The target is a sulfhydryl oxidase from Rhodophyta.

Target sequence: MQAVAENDRMGGAKASDGAGAESSEENAVDRETLGRATWTFLHTLAAAYPERPSVERQRKTSLFMTLFAELYPCETCADGFQEIVANHPPRTQSNAAFARWMCEVHNEVNVSIGKPVYDCSRASERWGTCESCKGHEKELDDFLSIANLPGGAKSKK

Starting nanobody, numbered sequentially along the chain: QVQLQESGGGLVQAGGSLKLSCTASGLTSSIHSMGWFRQIARKKREFVASIFTTDGSTNYLDSVKGRFIISRDDAKNTLYLQMNSLKPEDTAVYYCAAGVAILKSTDESRFQYWGQGTQVTVSS

Folding the sequences together gives this model.
Amino acid sequence: MQAVAENDRMGGAKASDGAGAESSEENAVDRETLGRATWTFLHTLAAAYPERPSVERQRKTSLFMTLFAELYPCETCADGFQEIVANHPPRTQSNAAFARWMCEVHNEVNVSIGKPVYDCSRASERWGTCESCKGHEKELDDFLSIANLPGGAKSKK
Amino acid sequence: QVQLQESGGGLVQAGGSLKLSCTASGLTSSIHSMGWFRQIARKKREFVASIFTTDGSTNYLDSVKGRFIISRDDAKNTLYLQMNSLKPEDTAVYYCAAGVAILKSTDESRFQYWGQGTQVTVSS
């Protein structure tokens, strides 16, 4: 997200030490920190995605990615991510397809900012599930249903 | 990690034809686009043609449209450029390129893997 409009480096959290934020609030989050947290979340979401998702889960996941791109709190980053999602819609038919799609989107962002790219045939070796968060897909489905989103009738896995 | 090898360059008279090949090897499953660029002496490398591997869509430099045909053979991991009605202005080193980027673009910065280039010379 941050990367379509900006320079995003894996693990480079300290680039914003006071220089760009000296006129900002002391609790501000810099773009690199936001970006790393975002990719951690997105790749974990993809790794936990069902192997055989229901039609409803597929629809919810596509909607989520569209809304996520629109609402990302960096306007130029969000514009870039929206372009990516519009031209390369989420592949939500399986865990492997969605995880690979997420890696491809990450590479698109890295290409735009000149960062190295990943081999998406090996995405699972780089990004895994949250072992302490078992049941993640159920929690997401419940959240989307409670939020009363389009197509947000309570879903089943 | 992806390696590209061009072949098929050479000398040809104006009006003639030539077919370039580019064989990809290594971790090619991440490639979403392949294309040809050319470098005319003392000029910036310019886009010639590309093919998007997911849907087969193609794009061409305006000056070669209708004369050049890009195609690929997925079974052989080989990209082709059929060049017809060649002109002296087509004289250049032709480079095969491959990229992981998913948005269609003709910009060379979006291609991560490059061949060594093959010379095409079109005589009057």

All structures and binding effects described here were computed, not measured in a laboratory.

Given Ser30→Tyr and Leu103→Met, the model expected improved binding. In CDR1, Tyr30 traded serine's hydrogen bonds to the target's Asp119 and Cys120 for packing against Tyr118 and Asp119. In CDR3, Met103 kept leucine's contacts with the target's Glu83, Ile84, Asn87 and Glu108, while neighboring Ile102 gained a backbone hydrogen bond to the target's His88. Both mutations were carried forward, making this candidate the incumbent.

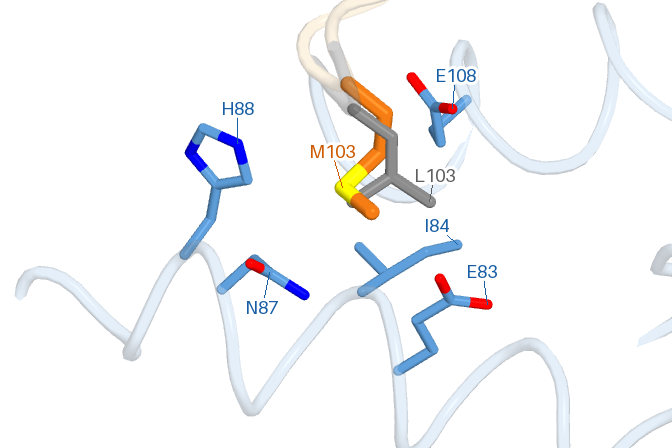
Leu103→Met near Glu83, Ile84, Asn87 and Glu108, with the old side chain gray, the new one orange and target residues blue. Here and below, any dashes link polar atoms that lie close in one sampled model; the text counts only contacts that most of the models share.

Following Leu27→His and Val100→Glu, the predicted complex was far less stable, with no reliable pose. Leu27 had only grazed the target's Asp119, but Val100 had rested against Asn107 and Val117. A charge may be costly on that partly greasy patch.

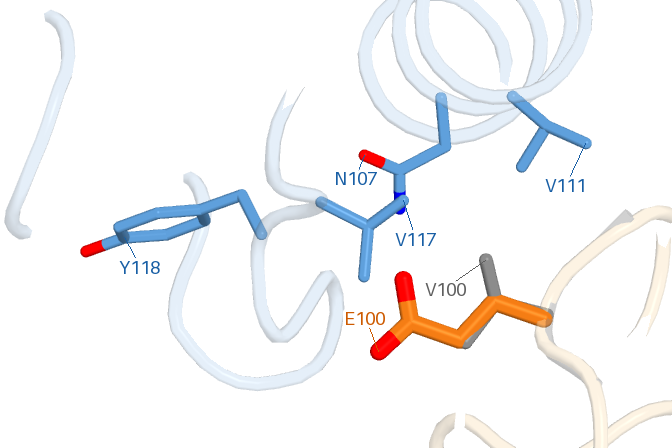
Val100→Glu laid onto the incumbent's pose, near the target's Asn107 and Val117.

Think of Ser109→Gly with Tyr113→Arg as a large predicted downgrade. Position 109 brushed the target's Val111 before and after, and Arg113 lost tyrosine's faint contact with Val117. Such small contact changes do not explain the drop.

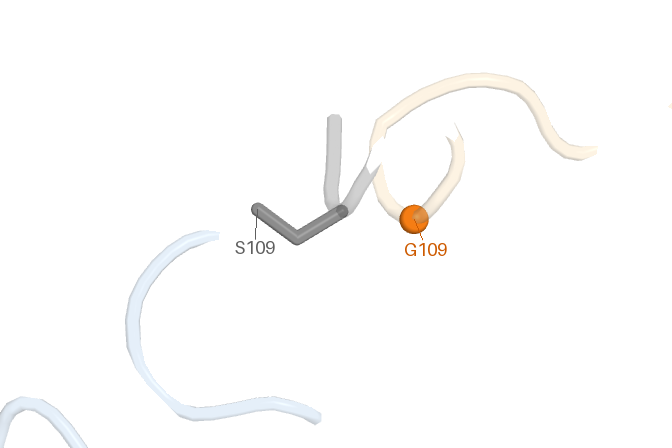
Ser109→Gly, with no target residue close enough to draw.

The Ser29→Asp, Gln112→Arg variant showed much poorer predicted binding and could not be placed with confidence. Ser29 had made a backbone hydrogen bond to the target's Arg100, and Gln112 had leaned on Val117. Either new charge could have been responsible.

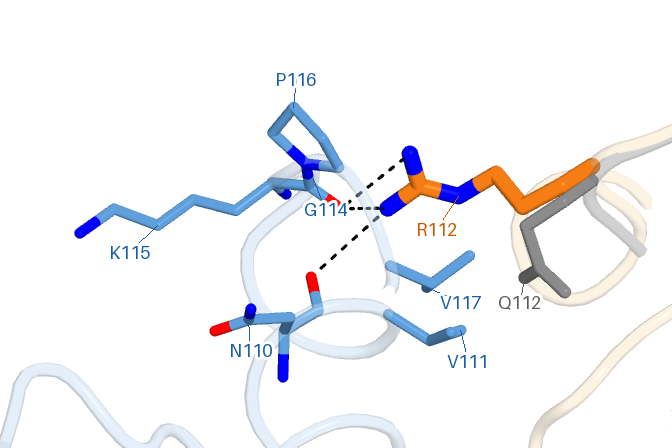
Gln112→Arg near the target's Val111, Lys115 and Val117.

Given Ile102→Pro and Met103→Arg, the model expected greatly diminished binding and found no dependable pose. Both original residues had packed against the target's Glu108 and hydrogen-bonded to it through their backbones. Proline lacks a backbone NH, and arginine may be a poor match for the target's hydrophobic Ile84.

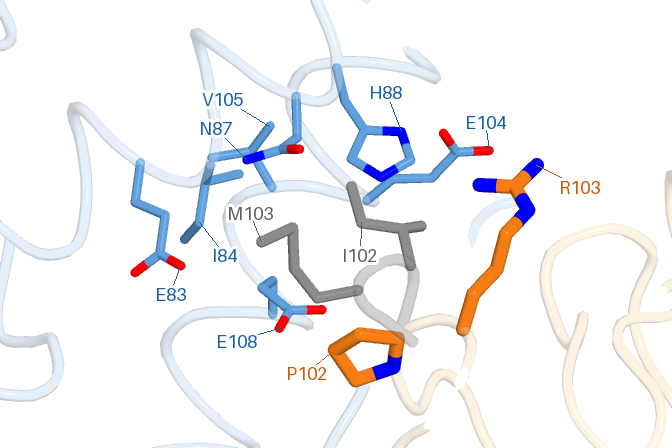
Ile102→Pro and Met103→Arg laid onto the incumbent's pose, near the target's Ile84, His88 and Glu108.

Following Leu27→Asn and Ile102→Ala, the modelled complex was much less stable. Asn27 turned a glancing contact into hydrogen bonds with the target's Asp119 and Ser121. Ala102, however, lost the packing against Glu104 and Glu108 and the backbone bond to His88. Shrinking that side chain plausibly cost more than the new bonds returned.

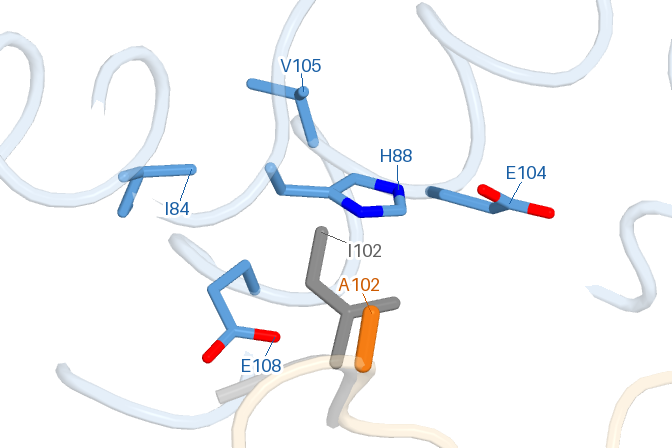
Ile102→Ala near the target's His88, Glu104 and Glu108.

Think of Leu27→Met with Ser29→Asp as a predicted upgrade. Met27 only skimmed the target's Asp119 and Ser121. Asp29 kept the backbone bond to Arg100 and added a hydrogen bond to Ser121, at the price of sitting near the negative Asp119. This became the incumbent, which suggests that aspartate alone had not caused the earlier loss with Gln112→Arg.

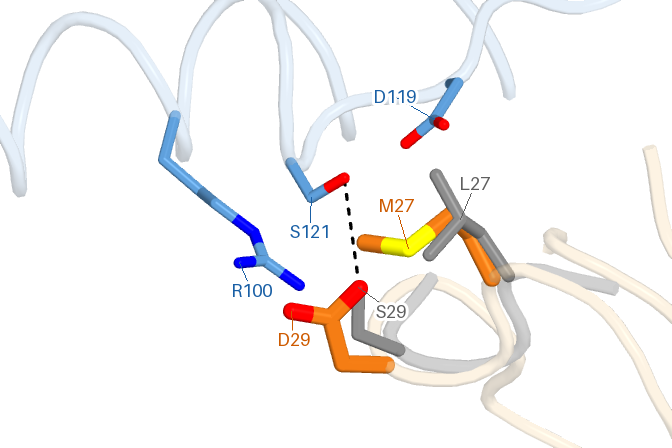
Ser29→Asp and Leu27→Met near the target's Arg100, Asp119 and Ser121.

The Ile102→Pro, Gln112→Arg variant showed far poorer predicted binding, without a trustworthy pose. It replaced the isoleucine lying against the target's His88, Glu104 and Glu108, and the glutamine on Val117. Each mutation had already appeared in a losing pair, but neither was isolated.

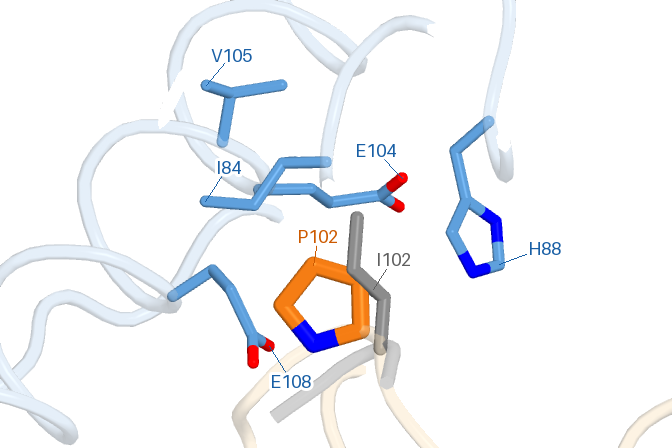
Ile102→Pro laid onto the incumbent's pose, near the target's His88, Glu104 and Glu108.

Given His32→Ser and Arg110→Thr, the model expected sharply diminished binding and offered no convincing pose. His32 had packed against the target's Glu104, while Arg110 had formed a salt bridge with Glu108 and rested on Val111. Both replacements were shorter, and threonine cannot supply the positive charge.

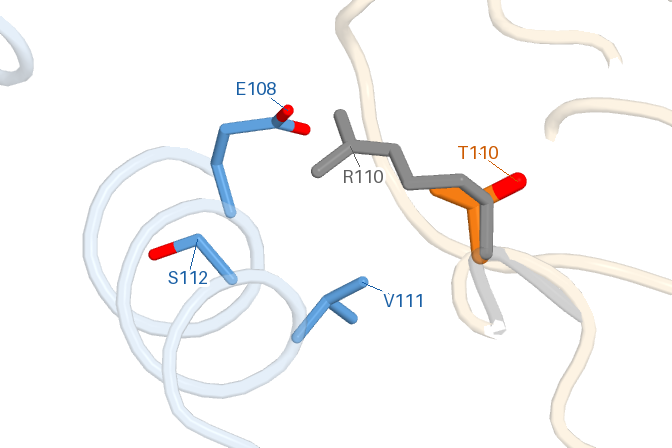
Arg110→Thr laid onto the incumbent's pose, near the target's Glu108 and Val111.

Following Asp29→Arg and Tyr30→Trp, the computed complex was far less stable. Arg29 lost aspartate's hydrogen bonds and put a positive charge beside the target's Arg100, a likely repulsion. Trp30 moved off Tyr118 and Asp119 toward Arg100, Glu104 and Ser121.

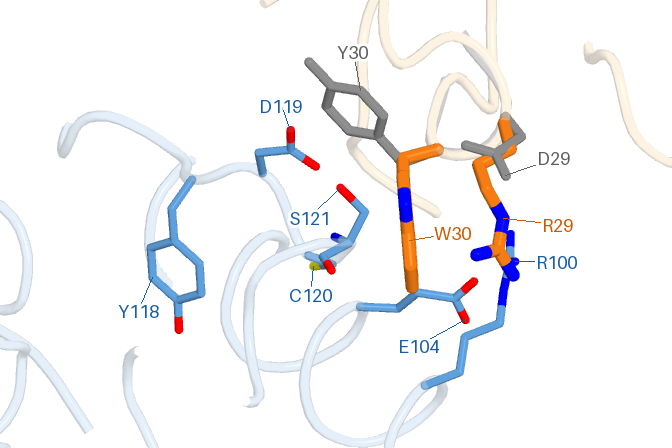
Tyr30→Trp and Asp29→Arg near the target's Arg100, Glu104, Asp119 and Ser121.

Think of Met103→Glu with Tyr113→Val as a major predicted downgrade. Glu103 gave up packing on the target's Glu83, Ile84 and Asn87 and brought its charge close to Glu108, probably a poor fit for this acidic surface. The binder's Ile102 also lost its backbone bond to His88, and Val113 made no lasting contact.

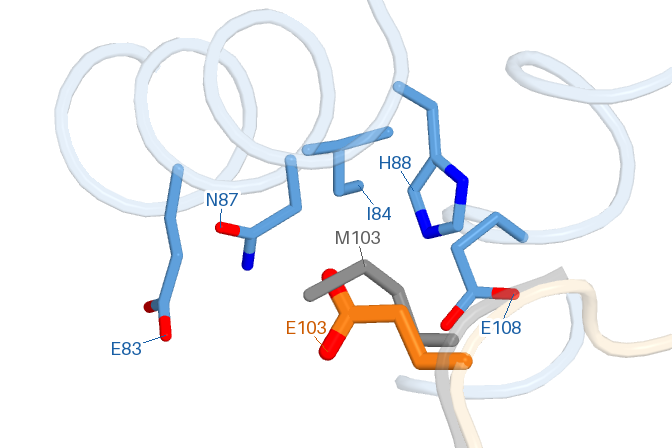
Met103→Glu near the target's Glu83, Ile84, His88 and Glu108.

The Tyr30→Trp, Gln112→Val variant showed much poorer predicted binding. Trp30 kept tyrosine's packing on the target's Tyr118, Asp119 and Cys120 and even added a hydrogen bond to Asp119, while Val112 still touched Val117. The contacts leave this loss unexplained.

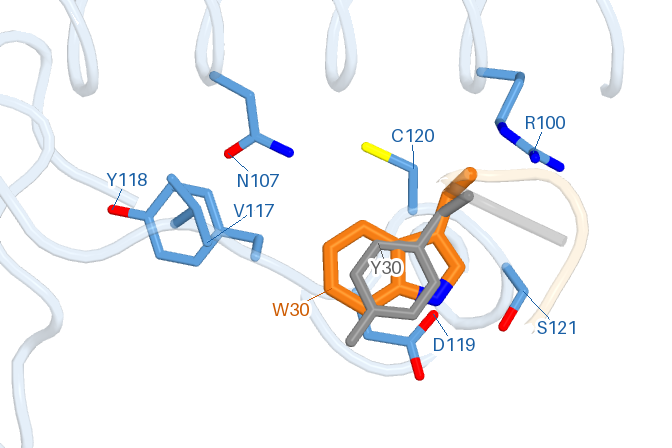
Tyr30→Trp near the target's Tyr118, Asp119 and Cys120.

Given Asp29→Leu and Ile102→Leu, the model expected strongly diminished binding. Leu29 kept the backbone bond to the target's Arg100 but lost the bond to Ser121. Leu102 packed on Val105 instead of Glu108, and the binder's Met103 and Tyr30 slipped off Ile84 and Asp119, respectively. Side-chain shape may matter here, since leucine and isoleucine differ only in branching.

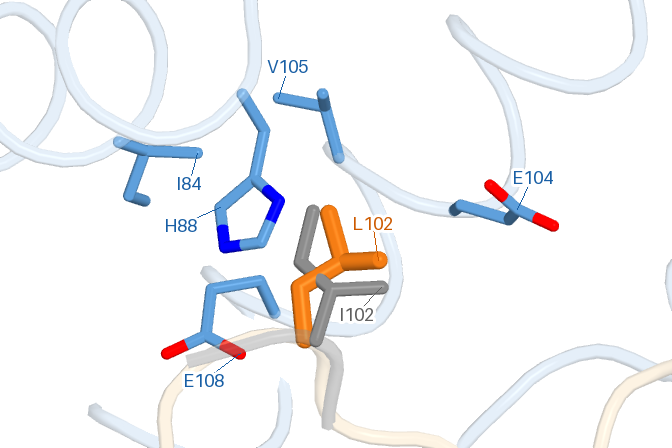
Ile102→Leu near the target's His88, Val105 and Glu108.

Following Val100→Tyr and Ala101→Tyr, the predicted complex was far less stable, and its pose was uncertain. The small original side chains had sat against the target's Asn107, Val117 and Val111. Adjacent aromatic rings probably needed more room than that surface offered.

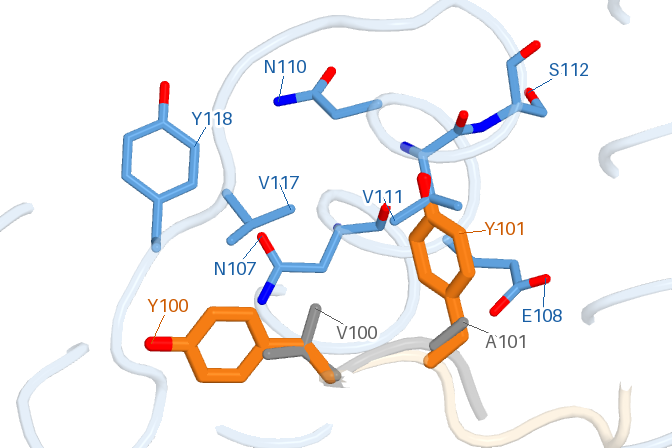
Val100→Tyr and Ala101→Tyr laid onto the incumbent's pose, near the target's Asn107, Val111 and Val117.

Think of Asp29→Ser with Ile102→Val as a predicted downgrade, though a milder one. Ser29 kept the bonds to the target's Arg100 and Ser121 but dropped the charge. Val102 preserved isoleucine's packing partners while losing the backbone bond to His88, and the binder's Tyr30 left Cys120. Retaining isoleucine's branching may have limited the damage.

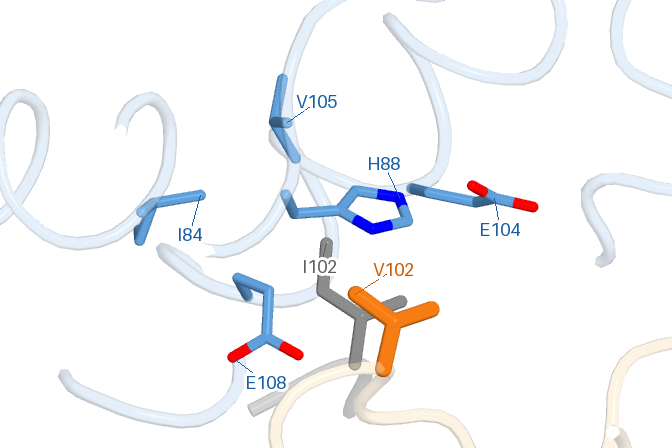
Ile102→Val near the target's His88, Glu104 and Glu108.

The Tyr30→Asn, Ala101→Gly variant showed better predicted binding and became the incumbent. Asn30 gave up the ring's broad packing but still touched the target's Asp119, and it restored the starting serine's hydrogen bonds to Asp119 and the Cys120 backbone. Gly101 only grazed Val111, where alanine had packed, and the binder's Met27 settled onto Asp119. The polar bonds may have helped, as may glycine's flexibility.

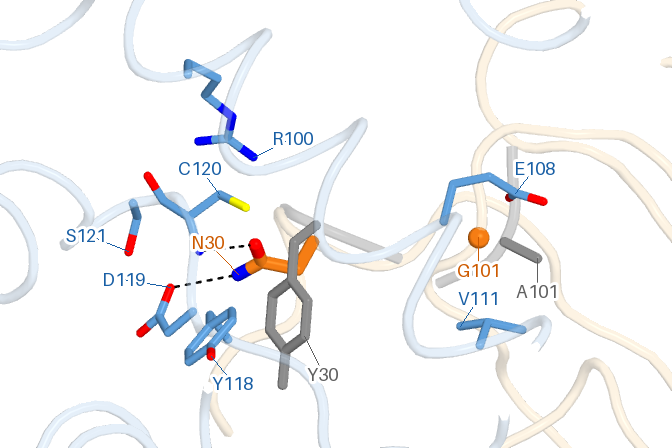
Tyr30→Asn and Ala101→Gly, with the old binder laid onto the new pose, near the target's Val111, Asp119 and Cys120.

Given Asn30→Lys and Arg110→Leu, the model expected greatly diminished binding and could not settle on a pose. Lysine replaced the compact side chain bonded to the target's Asp119 and Cys120, and leucine removed the charge paired with Glu108. This echoed the loss seen with threonine at 110, though again a second mutation was present.

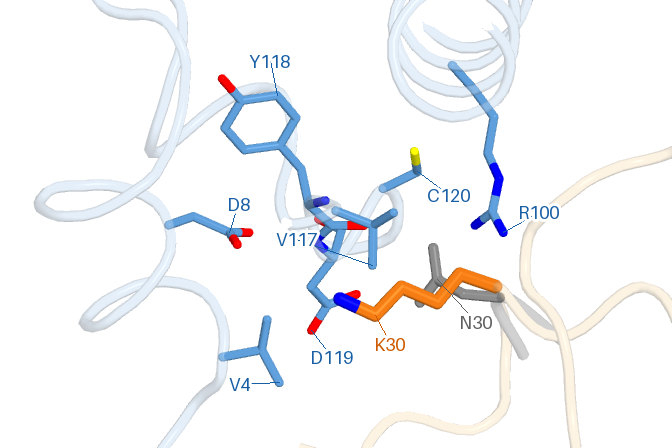
Asn30→Lys laid onto the incumbent's pose, near the target's Arg100, Asp119 and Cys120.

Following Asp29→Ala and His32→Tyr, the modelled complex was much less stable. In the incumbent, Asp29 formed a salt bridge with the target's Arg100, whereas alanine kept only the backbone bond. Tyr32 still packed on Glu104 and added a hydrogen bond to it, so the lost salt bridge seems the likelier cause.

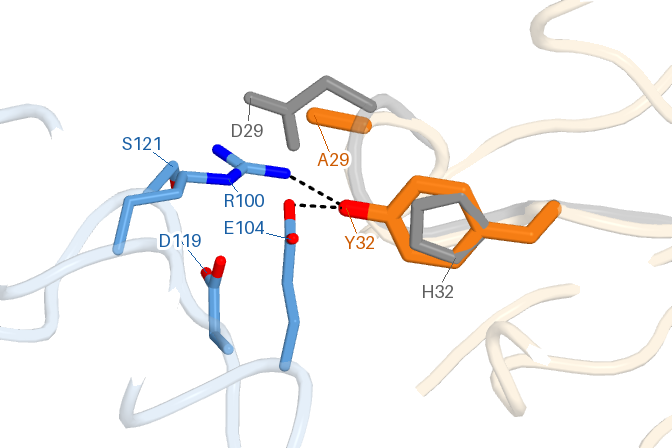
Asp29→Ala and His32→Tyr near the target's Arg100 and Glu104.

The best design overall therefore carried Leu27→Met, Ser29→Asp, Ser30→Asn, Ala101→Gly and Leu103→Met. It had a confidently modelled interface and was predicted to bind far better than the starting nanobody.

Final sequence: QVQLQESGGGLVQAGGSLKLSCTASGMTDNIHSMGWFRQIARKKREFVASIFTTDGSTNYLDSVKGRFIISRDDAKNTLYLQMNSLKPEDTAVYYCAAGVGIMKSTDESRFQYWGQGTQVTVSS

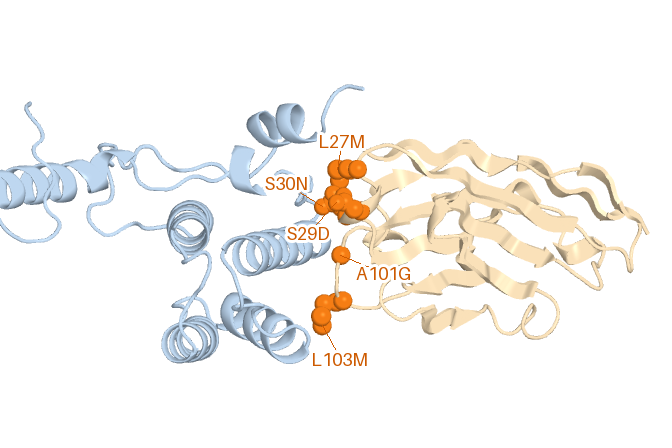
The final complex, with the target pale blue, the binder pale orange and side chains that differ from the start as orange spheres.

Because mutations came in pairs, the preferences at individual positions remain inferences. In CDR3, the predictions favor isoleucine at 102, lying against the target's His88, Glu104, Val105 and Glu108, and a flexible, uncharged methionine at 103 against Glu83, Ile84 and Asn87. Both offer backbone hydrogen bonds to Glu108, which also pairs with a positive arginine at binder position 110. Beside them, the favored residues are small: valine at 100 on the target's Val117, and glycine or alanine at 101.

In CDR1, the predictions favor a negative aspartate at 29 facing the target's Arg100, a compact hydrogen-bonding asparagine at 30 for Asp119 and Cys120, methionine at 27 against Asp119, and histidine at 32 on Glu104.

They disfavor replacing Ile102, even with close relatives, putting a charge at 100 or 103, placing rings at 100 and 101, and removing the charge at 29 or 110. Candidates with tryptophan or lysine at 30, or with changes at 112 or 113, also fared poorly. An added hydrogen bond was no guarantee of better predicted binding, especially when established packing or a salt bridge was lost alongside it.